How does a nanobody hold a largely helical surface where greasy leucine, methionine and tyrosine side chains are mixed with lysines, arginines and aspartates? It has to cover the nonpolar patches without burying a charge that lacks a partner. That is the problem posed by this target, the ProP expression regulator from Oceanospirillales.

Target sequence, possibly a single domain: MQSVPHPENQNQQPETDNSLKNKEAHQLIEDLSARSDKDIMGHEAVRILRLLWPEIFRVSSPRPLKIGIDKDILATGLIPDRLLKIGLRCFTRLDQYLEATRTGRARIGLDGQSDGRVRLDEAVNADLMLYSRWCRQNPPRAFIGQLKLVKTTPENS

Starting nanobody: QVKLEESGGGSVQTGGSLRLTCAASGRTSSIEVVGWFRQAPGKEREFVSGISWESGITGYADSVKGRFTISRDNAKNTVDLQMNSLKPEDTAIYYCAALVYDGDNPFTGYSTYWGQGTQVTVSS

In silico complex, binder last:
């Protein structure tokens, strides 16, 4: 009796965690591409970015992104520009992202390496956005100290 | 585009008062927040006071609470900072900044526009 070779080279192993995330991302891209922009929730587009680049698009402890990272992402061909714009706008508006956007903080590129630093004007923009949201919250009241926009540095720093 | 211009700076003795005005022009309907910032020689620019354009809700740095009052006049597109009980440590260049919705900004969709600054000097 001749035994059938074991199908080791048929790759019946479960897909890796990254492979499953890539499949979920492609399914989300298909689903969302069929909708108009107003019918796409920002967090849905952010989910695609988190699946494709989990170390870059961390929601719980975000890092400021490289200026121009949108062009680097588009060059990969992995996400349509339309969905990228929705997701990137939502991600960079997260309170945690704005709170991380402090003067001198290193920005992270798509390769996970530092590329540029947060400038003072960029940190002020983030703080004004946090202030604007705080002003819209109930109950309205005077600012509660969240606008520690720029720490004073020694004159020789 | 939004353009900001500060005025009202000058010299005053300790305990005196000044009123700064930030005049906005251009696409002022897209302004969400106006803030006053200041920069003393050798120091980083720091927040002084802010006001929401539509709601008028105000905020103040601890160092100026009770002494400074921010107000707005949306008909004139101005934001004023009334500064009372001035101290030498209030000496700085004062800048206004506006947070503006800018749909062309690929990051957040918001841009910040700055005025050129006005000098405030408080002598002992």
């Amino acid at each position: 009796m001749q035994s059938v070779p074991h199908p080791e080279n048929q790759n019946q192993q479960p897909e890796t965690d990254n492979s499953l995330k890539n499949k979920e991302a492609h399914q989300l891209i298909e689903d969302l591409s069929a909708r108009s922009d107003k019918d796409i929730m920002g967090h849905e587009a952010v989910r695609i970015l988190r699946l494709l680049w989990p170390e870059i698009f961390r929601v719980s402890s975000p890092r400021p992104l490289k200026i121009g990272i949108d062009k680097d992402i588009l060059a990969t061909g992995l996400i349509p520009d339309r969905l990228l714009k929705i997701g990137l706008r939502c991600f960079t508006r997260l309170d945690q992202y704005l709170e991380a956007t402090r003067t001198g903080r290193a920005r992270i590129g798509l390769d996970g390496q530092s590329d540029g630093r947060v400038r003072l004007d960029e940190a002020v923009n983030a703080d004004l956005m946090l202030y604007s949201r705080w002003c819209r919250q109930n109950p309205p009241r005077a600012f509660i100290g969240q606008l520690k926009l720029v720490k004073t540095t020694p004159e020789n720093s | 585009q939004v353009k900001l211009e500060e005025s009202g700076g000058g010299s005053v003795q300790t305990g005196g008062s000044l009123r700064l005005t930030c005049a906005a022009s251009g696409r002022t309907s897209s302004i969400e927040v106006v803030g006053w910032f200041r920069q003393a020689p050798g120091k980083e620019r720091e927040f002084v006071s802010g006001i929401s354009w539509e709601s008028g809700i105000t905020g103040y740095a601890d160092s100026v609470k009770g002494r400074f009052t921010i107000s707005r006049d949306n008909a004139k597109n101005t934001v004023d900072l009334q500064m009372n009980s001035l101290k030498p440590e209030d000496t700085a260049i004062y800048y206004c900044a506006a947070l503006v919705y800018d749909g062309d900004n690929p990051f957040t969709g918001y841009s910040t526009y700055w005025g050129q600054g006005t000098q405030v000097t408080v002598s002992s």

All structures and binding effects here are computed, and none is measured. Numbering runs sequentially along each chain, with no antibody scheme. Edits always refer to the binder, and each mutant is built on and compared with the working design, the best one so far.

The CDR1 edit p.Val33Asn is disfavored by the calculation. Valine rests against the target's Tyr131 and Ser132, whereas the mutant yields no reliable pose. A polar amide may be a poor match for a spot beside an aromatic ring, but there are no new contacts to confirm that.

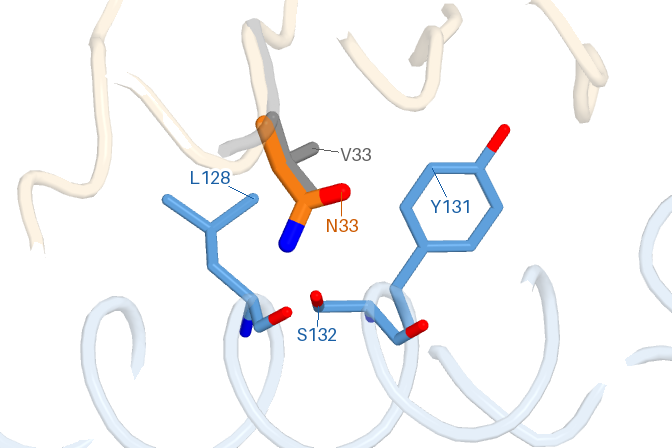
p.Val33Asn laid onto the earlier design's pose near target Leu128, Tyr131 and Ser132, with the old side chain gray, the new one orange and target residues blue. Throughout, dashed lines are the polar contacts of just the one model drawn; the discussion ignores those that don't recur across predictions.

In CDR3, p.Leu99Tyr is strongly disfavored. Leucine lies on the target's Leu128 and Met129, a natural pairing of nonpolar side chains. With tyrosine, the complex cannot be placed with confidence. Plausibly the longer, stiffer ring and its hydroxyl do not fit this patch.

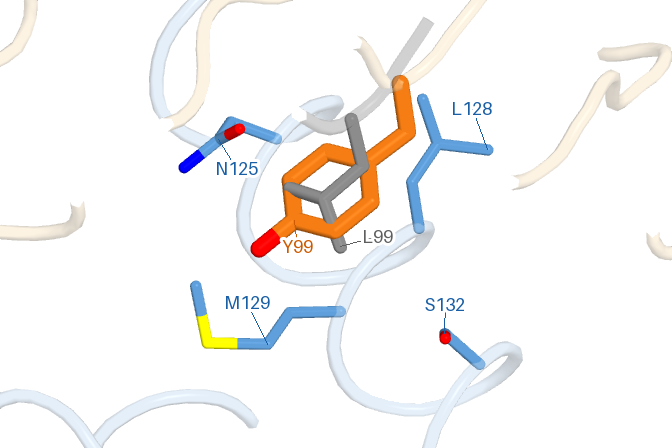
p.Leu99Tyr with target Asn125, Leu128, Met129 and Ser132.

The CDR2 edit p.Gly59Asp is favored and becomes the working design. Glycine offers only a backbone hydrogen bond to the target's Tyr131. Aspartate instead packs against that tyrosine and forms a salt bridge with target Lys148. Meanwhile, binder Val33 gains contact with target Leu128, and binder Phe47 leaves target Leu149. The benefit may come from adding a side chain where there was none, with an opposite charge within reach.

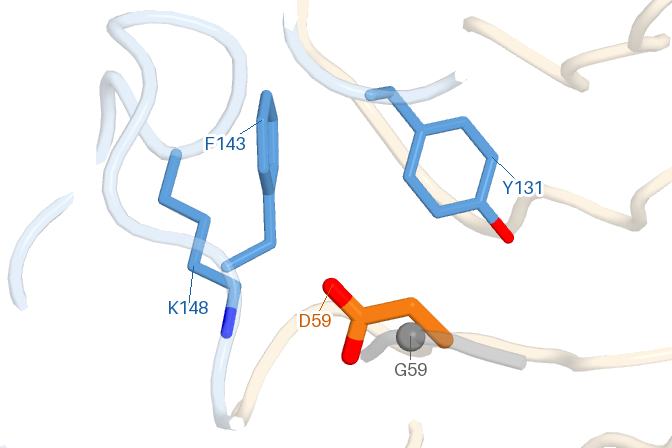
p.Gly59Asp with target Tyr131, Phe143 and Lys148.

With p.Val33Ala, the calculation is indifferent, so valine stays. Alanine keeps the target's Tyr131 but no longer reaches Leu128 or Ser132. New contacts, including a salt bridge from binder Glu54 to target Arg136, may compensate. Taken with the asparagine result, this suggests that position 33 tolerates shrinking better than added polarity.

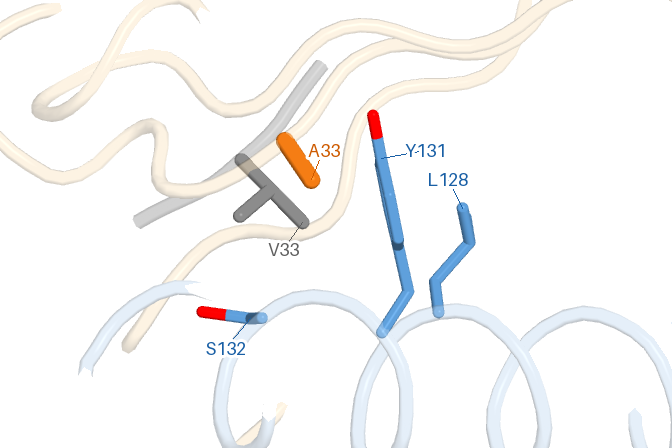
p.Val33Ala with target Leu128, Tyr131 and Ser132.

The calculation favors p.Ile51Leu/p.Ser52His/p.Pro106Tyr, and all three edits carry forward. Position 51 only grazes the target's Tyr131, before and after. Beside it in CDR2, serine touches just target Cys135, while histidine also covers Tyr131 and Ser132 and hydrogen-bonds to the latter. In CDR3, proline merely brushes target Asp70 and Leu88, while tyrosine lies against Asp70, Asp81 and Lys85 and hydrogen-bonds to Asp81.

Both new rings combine a flat packing surface with a polar group, which suits such mixed surroundings, though neither can be credited alone. Binder Glu54 also pairs with target Arg136, while binder Val33 and Phe47 lose target Leu128 and Leu147, respectively.

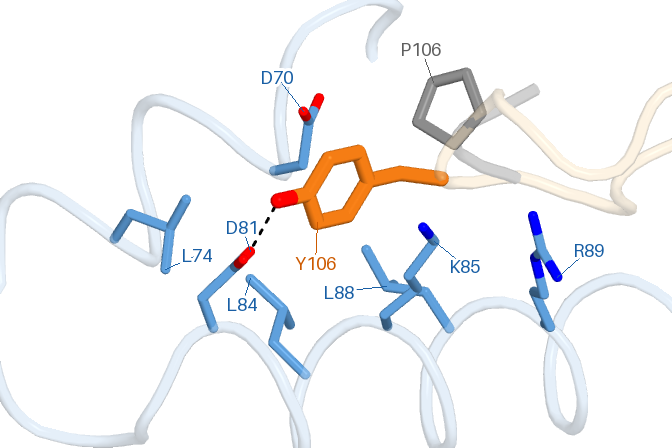
p.Pro106Tyr with target Asp70, Asp81, Leu84, Lys85 and Leu88.

The combination p.Glu32Ala/p.Leu51Tyr/p.Phe107Leu is disfavored. In CDR1, alanine gives up glutamate's hydrogen bond to target Ser132 and its salt bridge with Arg136. Position 51 remains peripheral. In CDR3, leucine keeps target Thr92 but loses the nonpolar cluster of Leu65, Ile67 and Ile69 that phenylalanine reaches. Binder Tyr106 also drops its hydrogen bond to target Asp81. The lost charge pair and the lost packing are both credible causes.

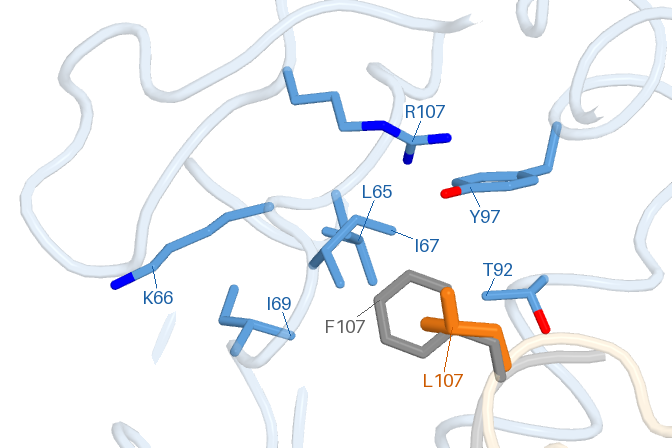
p.Phe107Leu with target Leu65, Ile67, Ile69 and Thr92.

For p.Asp104Tyr, the result is essentially a tie, and the edit is not kept. This CDR3 aspartate hardly meets the target's Arg89, and tyrosine finds no lasting partner. A backbone hydrogen bond to Arg89 disappears at binder Gly103 and appears at Phe107, which also picks up target Leu88. A side chain so far from the surface probably has little to contribute.

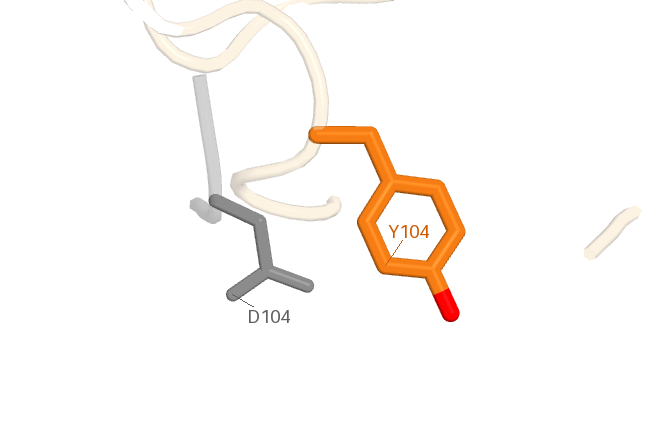
p.Asp104Tyr, with the old binder laid onto the new pose and no target residue close enough to draw.

One position earlier, p.Gly103Asp is favored by the calculation and joins the working design. Aspartate preserves glycine's backbone hydrogen bond to target Arg89 and adds salt bridges with Lys85 and Arg89. These basic residues sit one helical turn apart, so a single carboxylate can serve both, which likely explains the gain. Binder Tyr106 also adds packing on target Leu84 and hydrogen bonds to the backbone of Asp81 and Lys85. In exchange, binder Phe107 loses target Ile69, and binder Thr108 loses target Thr92.

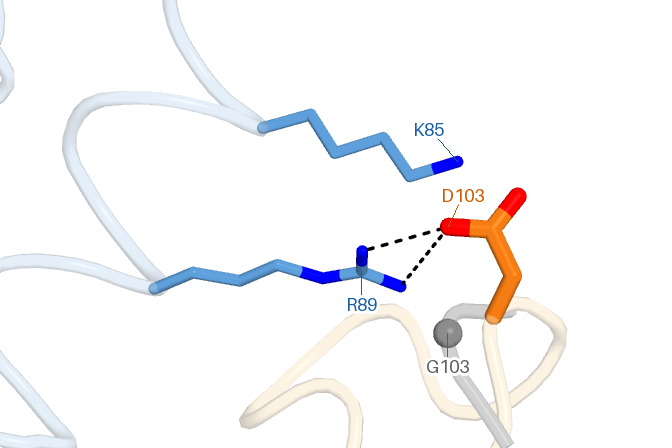
p.Gly103Asp with target Lys85 and Arg89.

The calculation disfavors p.Glu54Gln/p.Tyr101Ser/p.Gly109Ile. Neutral glutamine loses the CDR2 salt bridge with target Arg136. In CDR3, serine gives up tyrosine's faint contact with target Arg89 and Arg93, and isoleucine, replacing a similarly peripheral glycine, only skims Arg93. Binder Asp103 and Asn105 both lose their bonds to Arg89, although Tyr106 and Phe107 find new packing. Weaker pairing with the arginines is a reasonable explanation, but the blame cannot be assigned to one edit.

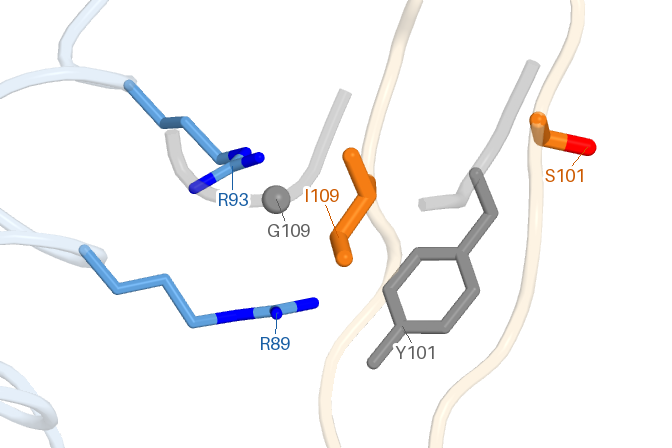
p.Gly109Ile/p.Tyr101Ser with target Arg89 and Arg93.

On its own, p.Gly109Ala is neither favored nor disfavored, and glycine remains. The added methyl turns a glancing approach to target Arg89 into a packing contact, with no changes elsewhere. There seems to be room for it, but no appreciable reward.

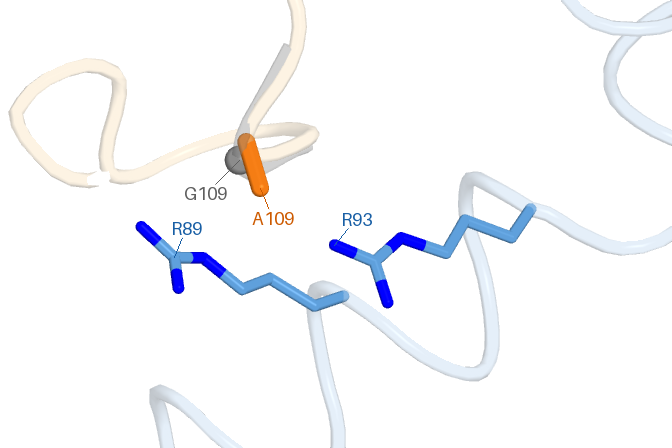
p.Gly109Ala with target Arg89 and Arg93.

The mutant p.Val33Ala/p.Thr108Ile/p.Tyr110Thr is heavily disfavored. Alanine again keeps only target Tyr131. In CDR3, isoleucine retains threonine's backbone hydrogen bond to target Arg93 but loses Met129. Threonine at 110 still touches Met129 and hydrogen-bonds to target Asn125, yet lacks the ring that lay against Arg93. Binder Asp103 and Asn105 also lose their backbone bonds to target Arg89. Since the alanine was harmless in an earlier background, suspicion falls on the CDR3 pair, without separating them.

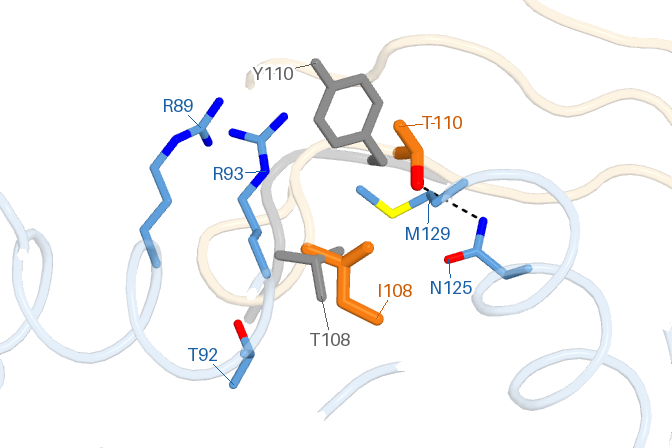
p.Thr108Ile/p.Tyr110Thr with target Arg89, Thr92, Arg93, Asn125 and Met129.

Little changes with p.Thr108Ser, which comes out level and is not adopted. Serine keeps both the backbone hydrogen bond to target Arg93 and the packing on Met129. Elsewhere, binder Tyr110 gains a backbone bond to target Asn125, binder Tyr106 loses one to target Arg89, and binder Phe37 leaves target Leu147. Threonine's methyl appears dispensable.

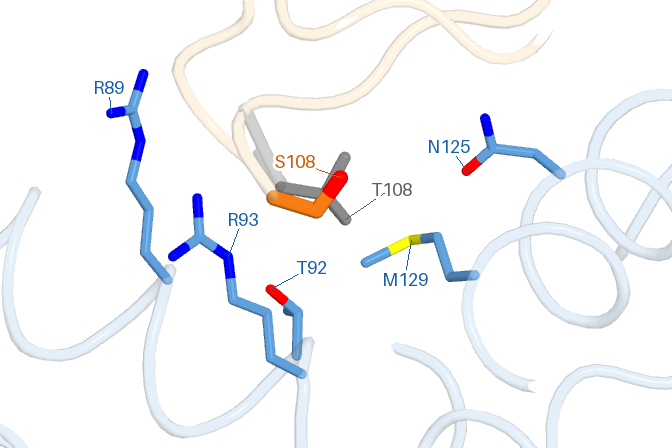
p.Thr108Ser with target Arg89, Thr92, Arg93, Asn125 and Met129.

The set p.Val34Met/p.Phe107Asn/p.Thr108Tyr is disfavored by the calculation. Position 34, in CDR1, has no stable target contact either way. Asparagine loses phenylalanine's hold on target Leu65 and Thr92 and finds nothing to replace it. Tyrosine at 108 trades target Arg93 and Met129 for Leu88 and Arg89. The binder's Asp103 and Tyr106 also shed contacts. New links from binder Glu44 to target Lys151 and binder Tyr101 to target Arg89 apparently cannot offset the disturbance in CDR3.

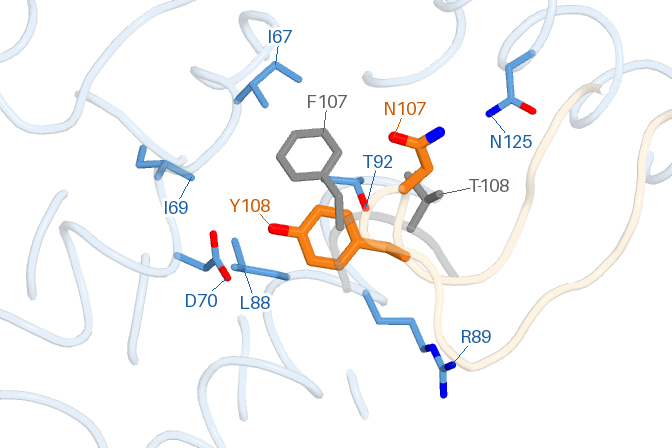
p.Thr108Tyr/p.Phe107Asn with target Ile67, Ile69, Leu88, Arg89 and Thr92.

For p.Glu32Thr/p.Val33Phe/p.Phe107Val, the outcome is sharply disfavored. Threonine loses glutamate's links to target Ser132 and Arg136. Phenylalanine at 33 lands on target Val124 and Leu128 instead of Tyr131 and Ser132, and valine at 107 touches target Ile67 instead of Leu65 and Thr92. The whole binder shifts, with its His52 leaving target Tyr131 and Ser132 and its Phe37 and Phe47 moving onto target Leu120. Extra bulk at 33 could drive this, but the other edits remove contacts too.

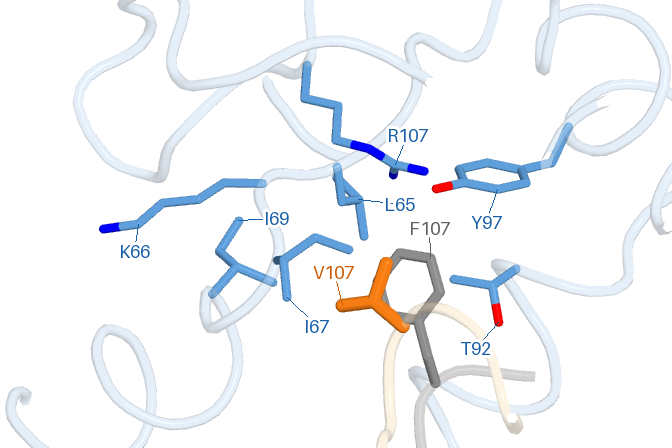
p.Phe107Val with target Leu65, Ile67, Ile69 and Thr92.

The single edit p.Gly109Trp is disfavored by a wide margin. Tryptophan packs on target Arg89, which glycine only brushes, but binder Asp103 loses its salt bridge and backbone bond to that arginine, and binder Asn105 loses its backbone bond too. The indole probably crowds out these better partners. That would fit alanine leaving them intact and the isoleucine-containing mutant losing them.

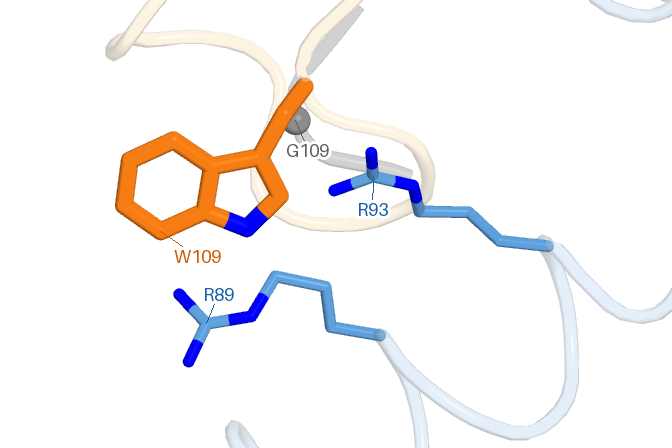
p.Gly109Trp with target Arg89 and Arg93.

The best design overall carries p.Ile51Leu/p.Ser52His/p.Gly59Asp/p.Gly103Asp/p.Pro106Tyr. The calculation favors it far above the start and models its interface confidently.

Final nanobody: QVKLEESGGGSVQTGGSLRLTCAASGRTSSIEVVGWFRQAPGKEREFVSGLHWESGITDYADSVKGRFTISRDNAKNTVDLQMNSLKPEDTAIYYCAALVYDDDNYFTGYSTYWGQGTQVTVSS

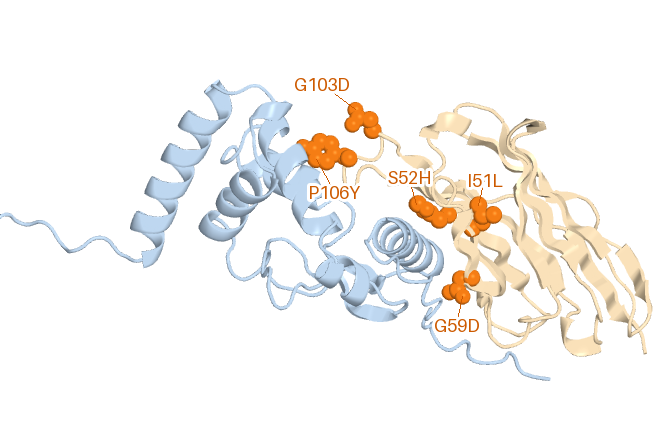
The whole final complex, target pale blue and binder pale orange, with side chains that differ from the start as orange spheres.

The predictions favor a binder that brings acids to the target's basic residues: Asp103 for target Lys85 and Arg89, and Glu32 and Glu54 for target Arg136. Asp59 is favored too, although in the final model it rests on target Phe143 without the Lys148 bridge, so its benefit may not be purely electrostatic. Polar rings, favored as part of one combined mutant, cover the mixed patches: His52 on target Tyr131, Ser132 and Cys135, and Tyr106 on the surface from target Asp70 to Leu88.

For packing, the predictions favor keeping Leu99 on target Leu128 and Met129, and a small nonpolar residue at 33 against target Tyr131. Phe107 on target Leu65 and Thr92 and Tyr110 on target Arg93 and Met129 also look worth keeping, though they are only ever replaced alongside other edits. The binder's framework residues Phe37, Arg45 and Trp114 complete the interface around target Leu120, Val124 and Leu147.

Binder position 108 accepts threonine or serine, 109 accepts glycine or alanine, and 104 shows no preference between aspartate and tyrosine. Avoid asparagine at 33, tyrosine at 99 and, above all near target Arg89, added bulk that displaces the predicted salt bridge and backbone hydrogen bonds.